# Editing a nanobody against a MoaD/ThiS family protein

The target was a MoaD/ThiS family protein from a Deltaproteobacteria bacterium.

Target sequence: MARVRVKLAGMIERRMVNQVYEEELEKELRLKELFERLDKKGGRSKRYFKQMLKLPIQPVLLINGEQSDLPEALEKVVKDGDEIALLMPMAGG

Starting nanobody, numbered sequentially along the chain: QVQLQESGGGLVQPGGSLRLSCAASGLTADILFDSWYRQAPGKERELVATTKHRNGSTQYADSVKGRFTISRDNAKNTVSLQMNSLKPEDTAVYYCNLLVLYGNDVYLYWGQGTQVTVSS

All structures and binding effects described here were computed, and none was measured.

## K52N and S57A

Introduced into the starting binder, the CDR2 edits K52N and S57A were a large setback for predicted binding. Binder Lys52 had lain against target Ile57, Gln58 and Val60 and hydrogen-bonded to the backbone of target Pro59, while binder Ser57 had touched target Ile57.

The candidate had no reliable placement on the target. Asparagine may have been too short to replace lysine, but the two edits could not be judged separately. The starting design remained the baseline, the best design so far and the one on which each edit was made.

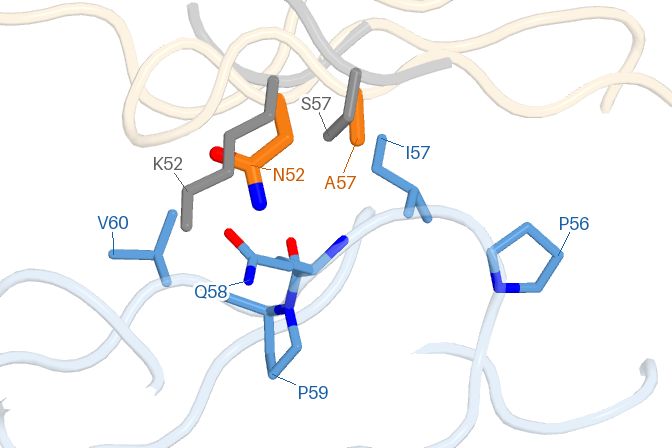
K52N and S57A laid onto the earlier pose near target Pro56 to Val60, with old side chains in gray, new ones in orange and target residues in blue. Dashes in these pictures mark polar contacts in a single prediction; some don't hold up in repeat predictions, and the text doesn't count them.

## K52H

For K52H, the computed call was no real difference. Histidine kept the contacts with target Ile57, Gln58 and Val60 but gave up the backbone hydrogen bond. Elsewhere, binder Trp110 gained target Gly92, and binder Leu32 lost target Gln67. Covering this surface appeared to matter more than the hydrogen bond. The edit was not kept.

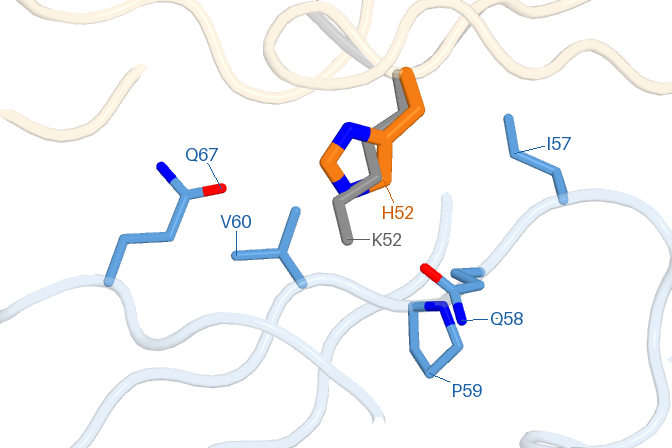
K52H beside target Ile57 to Val60 and Gln67.

## L32F

With L32F, the modelled association with the target deteriorated sharply. Binder Leu32, in CDR1, had rested against target Val60 and Gln67, and the phenylalanine candidate yielded no trustworthy pose. Both side chains are hydrophobic, so the larger, rigid ring was probably a problem of fit.

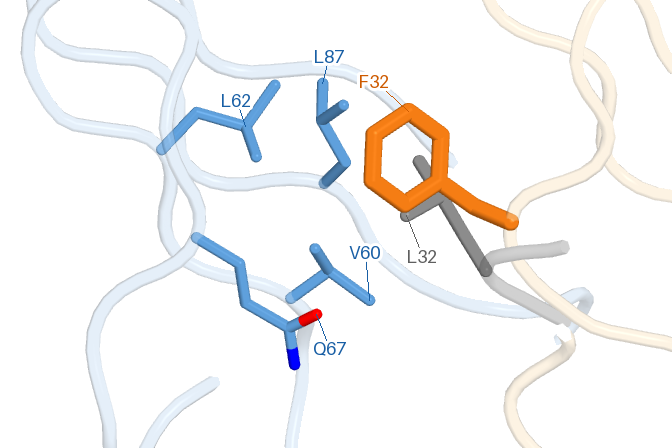
L32F with target Val60, Leu62, Gln67 and Leu87.

## N55S

Introduced into CDR2, N55S was a major setback for predicted binding. Binder Asn55 had formed a hydrogen bond with target Gln58, and with serine the complex could not be modelled confidently. Serine can also form hydrogen bonds, but its shorter side chain may not have reached the same partner.

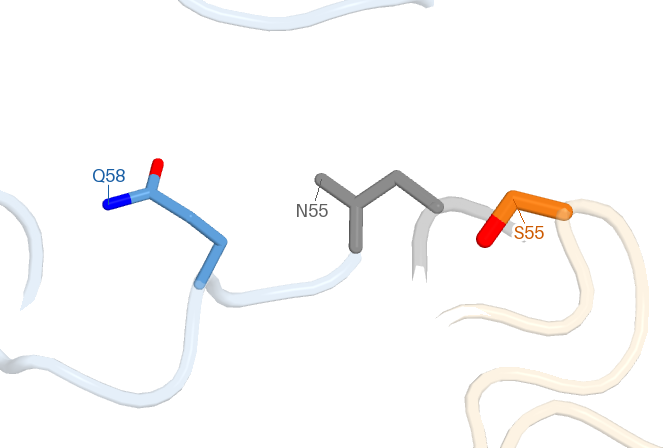
N55S beside target Gln58.

## L32P

The computed call on L32P was far worse. No dependable pose emerged once the leucine that met target Val60 and Gln67 was gone. Proline has less reach and restricts the backbone, which could have distorted CDR1. Together with L32F, this suggested that the site needed leucine's shape as well as its hydrophobicity.

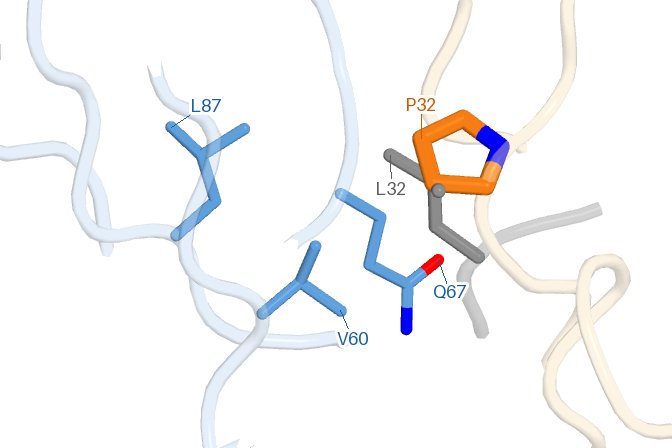
L32P with target Val60, Gln67 and Leu87.

## S35G and L108G

With S35G and L108G, predicted association fell steeply. Binder Ser35, in CDR1, had only grazed target Pro89, whereas binder Leu108, in CDR3, had sat against target Met90. The candidate had no well-defined pose. Glycines remove side-chain packing and loosen the backbone, and either effect could have contributed, but neither edit was tested alone.

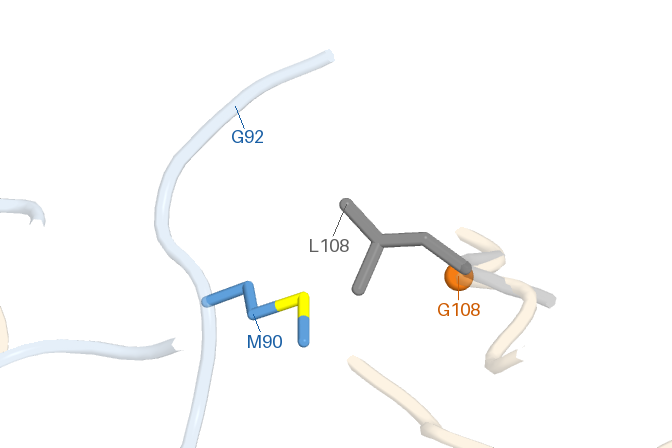
L108G laid onto the earlier pose, near target Met90 and Gly92.

## L99R

Introduced into CDR3, L99R was a severe setback for predicted binding. Binder Leu99 had shared target Met90 with binder Leu108, and the arginine candidate could not be placed with confidence. Methionine offers a nonpolar surface with nothing to balance a charge, which probably made arginine a poor neighbor.

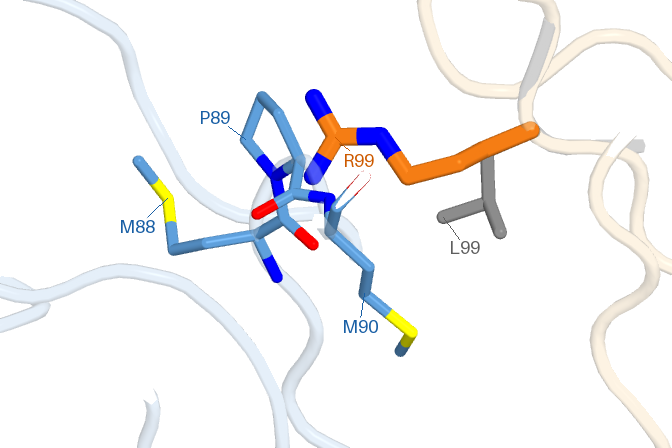
L99R laid onto the earlier pose, beside target Met88, Pro89 and Met90.

## F33L and L99E

For F33L with L99E, the computed call was much worse. Binder Phe33, in CDR1, had spread across target Ile57, Pro59, Val60, Leu87, Met88 and Pro89, and binder Leu99 had met target Met90.

The candidate adopted a different pose, in which its Leu33 made no consistent contact and its Glu99 merely brushed target Val60 and Pro89. Shrinking the central hydrophobic side chain and adding a charge were both plausible causes.

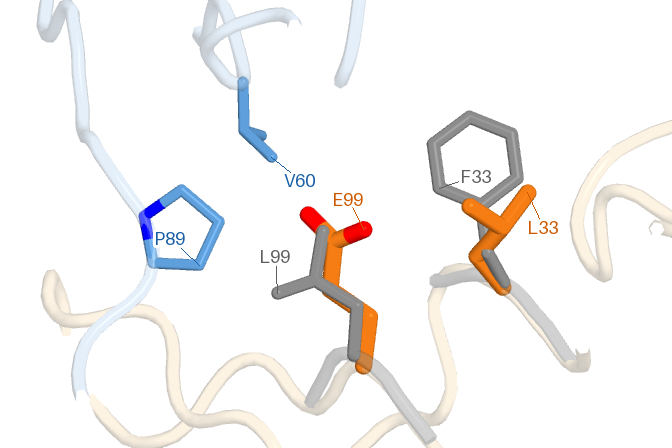
F33L and L99E near target Val60 and Pro89, with the old binder laid onto the new pose.

## V106A

With V106A, the modelled association weakened greatly. Binder Val106, in CDR3, had made only light contact with target Leu62 and Leu87, yet the alanine candidate had no credible pose. Such light contact did not explain so large an effect. Valine may also have supported the shape of the loop.

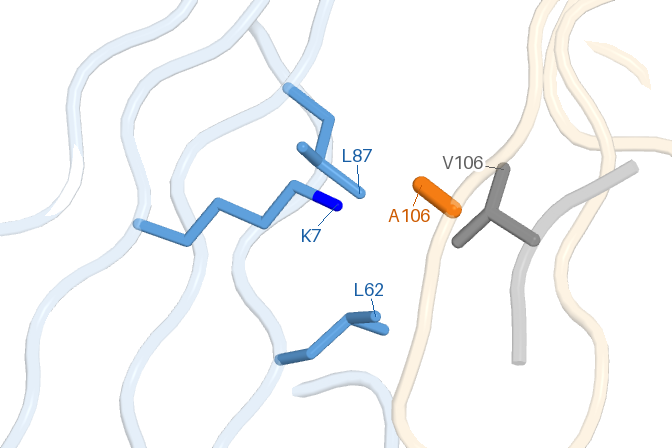
V106A with target Lys7, Leu62 and Leu87.

## Q59L

Introduced into CDR2, Q59L was an improvement for predicted binding. Binder Gln59 had touched target Ile57, and leucine covered target Pro56 as well. Both partners are nonpolar, so a hydrocarbon side chain probably suited them better than an amide.

The gain came despite losses elsewhere: binder Phe33 drew away from target Leu87, and binder Thr50 and Ser57 from target Ile57. This candidate became the baseline.

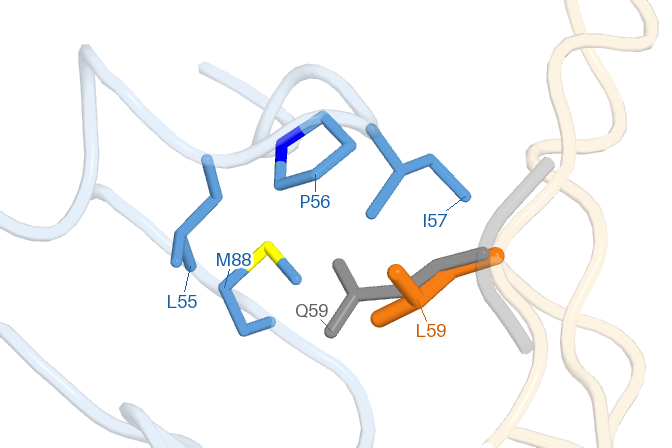
Q59L with target Leu55, Pro56, Ile57 and Met88.

## F33L and S57F

On the new baseline, the computed call for F33L with S57F was far worse. Binder Phe33 had still covered target Ile57, Pro59, Val60, Met88 and Pro89, while binder Ser57 had just skimmed target Ile57 and Gln58. No reliable pose was found. The pair removed a ring from the core and added one at the rim, and either could have been responsible.

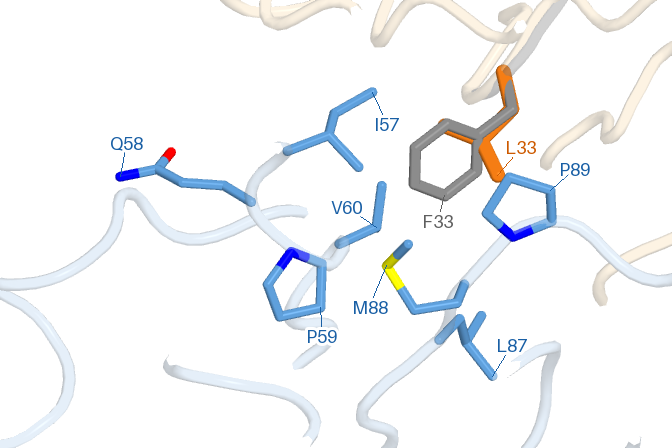
F33L laid onto the earlier pose, among target Ile57 to Val60 and Leu87 to Pro89.

## S57R

With S57R, predicted association deteriorated. The binder's serine had lightly touched target Ile57 and Gln58, and arginine made similarly faint contact with target Pro56 and Ile57. A long, charged side chain thus stood beside a nonpolar patch without gaining a salt bridge or firm packing, which may explain the cost.

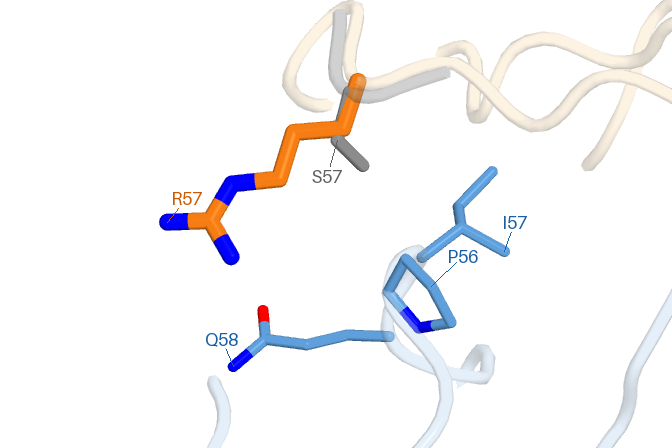
S57R near target Pro56, Ile57 and Gln58.

## K52H alongside Leu59

Introduced into the baseline carrying Q59L, K52H was a neutral change for predicted binding. Here binder Lys52 had hydrogen-bonded to target Gln58 as well as to the backbone of target Pro59. Histidine lost these bonds but still lay against target Ile57, Gln58 and Val60, again suggesting that packing was the position's main job. The baseline stayed as it was.

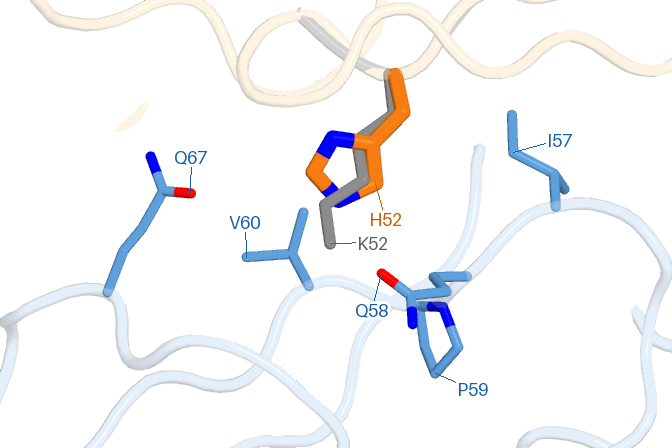
K52H with target Ile57 to Val60 and Gln67.

## F33L and S57T

For F33L with S57T, the computed call was much worse. The edits replaced the ring at the center of the hydrophobic patch and slightly enlarged the side chain beside target Ile57 and Gln58, leaving no confident placement. Every candidate containing F33L had now fared badly, whatever its partner edit. That cast suspicion on the loss of the ring, although F33L was never isolated.

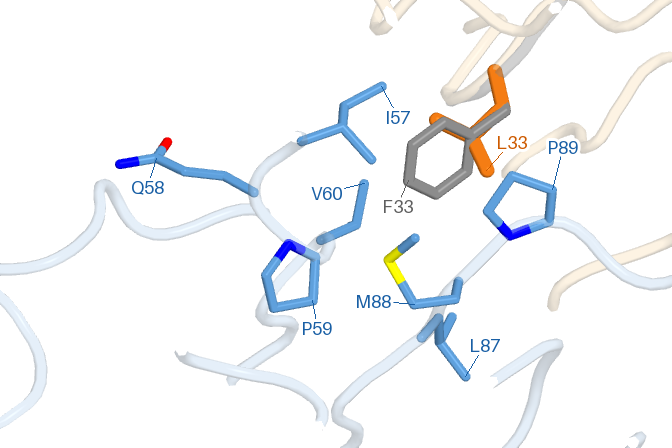
F33L laid onto the earlier pose, with target Ile57 to Val60 and Leu87 to Pro89.

## K52D

With K52D, the modelled association declined drastically, and no dependable pose remained. Aspartate is short and negatively charged. It probably could not span target Ile57, Gln58 and Val60 as lysine and histidine had, and it could not donate lysine's hydrogen bond to the backbone of target Pro59.

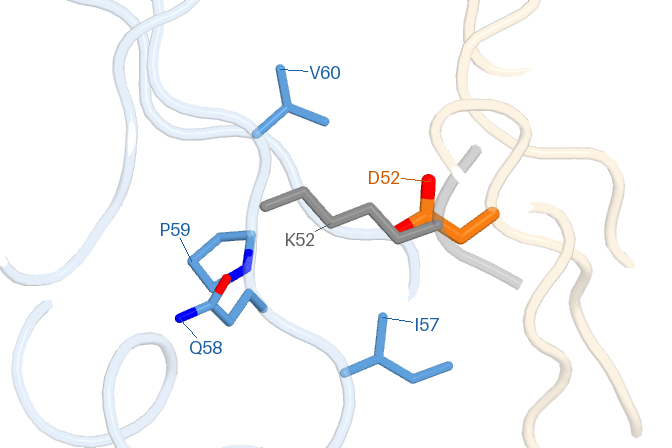
K52D beside target Ile57 to Val60.

## K52H and N104G

Introduced together, K52H and N104G were an improvement for predicted binding. Binder His52 again kept lysine's packing without its hydrogen bonds, and binder Leu32 lost target Gln67. In CDR3, binder Asn104 had grazed target Asn64 and Gly65, while glycine grazed only Gly65.

Because K52H alone had been neutral on this baseline, the gain pointed to N104G, either by itself or in combination with histidine. The contacts offered no clear reason, though glycine may have eased a turn in the loop. Both edits entered the baseline.

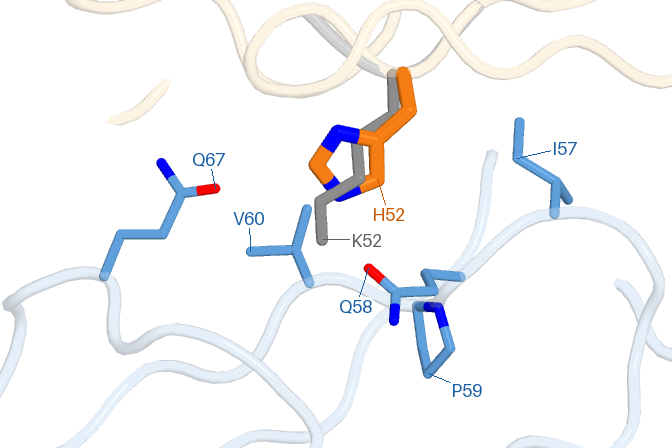
K52H with target Ile57, Gln58, Pro59, Val60 and Gln67.

## S57G

The computed call on S57G was better. Binder Ser57 had made marginal contact with target Ile57 and Gln58, and glycine kept only the touch on Ile57, so added contact did not explain the gain. Since arginine had been unfavorable here, the position may have benefited from minimal bulk or a freer backbone. The edit was carried forward.

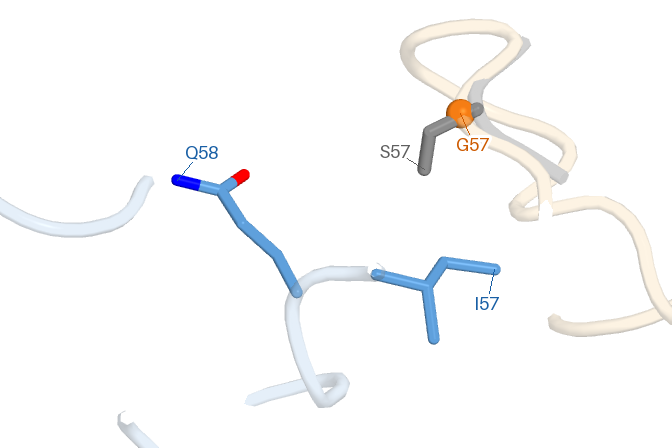
S57G near target Ile57 and Gln58.

## T50I

With T50I, predicted association deteriorated greatly. Binder Thr50, in CDR2, had rested on target Pro89, and isoleucine kept that contact while adding target Ile57. Binder Trp110 also gained target Gly92.

However, binder Leu99 and Leu108 both lost their hold on target Met90. The larger side chain may have shifted the binder enough to trade an important contact for lesser ones. Threonine was retained.

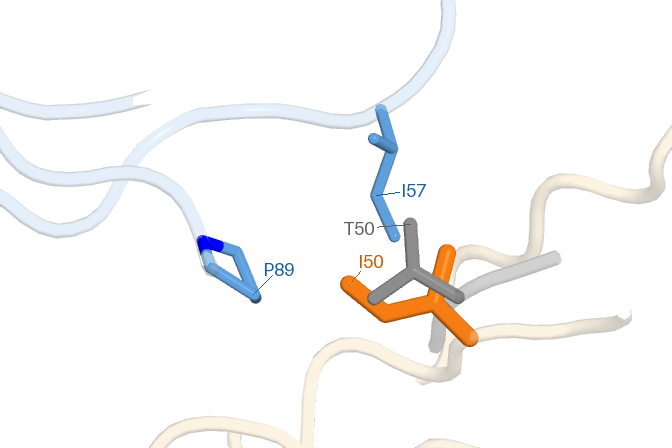
T50I with target Ile57 and Pro89.

## T58V

Introduced into CDR2, T58V was a neutral change for predicted binding. Threonine and valine are similar in shape, and each only brushed target Ile57. Replacing a hydroxyl with a methyl group apparently mattered little at such a peripheral position, and the edit was not adopted.

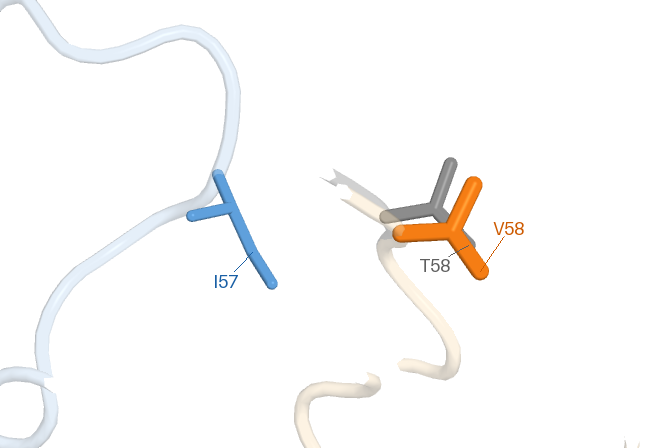
T58V beside target Ile57.

## The resulting design

The best design carried K52H, S57G, Q59L and N104G. Its predicted binding was far better than that of the starting nanobody, and its interface was modelled with confidence.

Final sequence: QVQLQESGGGLVQPGGSLRLSCAASGLTADILFDSWYRQAPGKERELVATTHHRNGGTLYADSVKGRFTISRDNAKNTVSLQMNSLKPEDTAVYYCNLLVLYGGDVYLYWGQGTQVTVSS

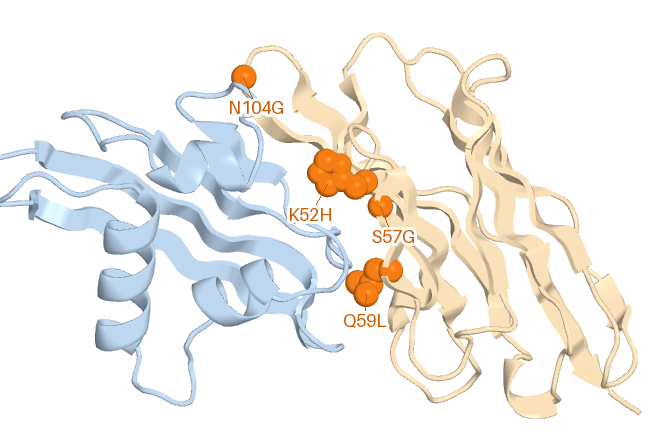
The whole final complex, with the target in pale blue, the binder in pale orange and the side chains that differ from the start as orange spheres.

## What this target wants from a binder

The predictions favored a closely fitted hydrophobic core. Binder Phe33 covered target Ile57, Pro59, Val60, Met88 and Pro89, with binder Leu32 on target Val60 and the modestly sized binder Thr50 on target Pro89. Binder Leu99 and Leu108 held target Met90, and binder Val106 met target Leu87.

Around that core, they favored leucine at binder position 59 against target Pro56 and Ile57, histidine or lysine at binder position 52, and asparagine at binder position 55 to hydrogen-bond with target Gln58. Glycine suited binder position 57 and, at least alongside His52, position 104.

Other contacts persisted but were never tested by an edit. Binder Arg54 formed a salt bridge with target Asp69, binder Tyr37 hydrogen-bonded to the backbone of target Met90, binder Leu101 met target Leu62, and binder Trp110 met target Ala91.

The predictions argued against a charge at binder position 99, aspartate at 52, arginine at 57, extra bulk at 32 or 50, proline at 32, and shorter side chains at 55 or 106. On the evidence of paired edits only, they also discouraged trimming binder Phe33 or Leu108. Above all, they favored added hydrophobic contact only where it left the packing on target Met90 intact.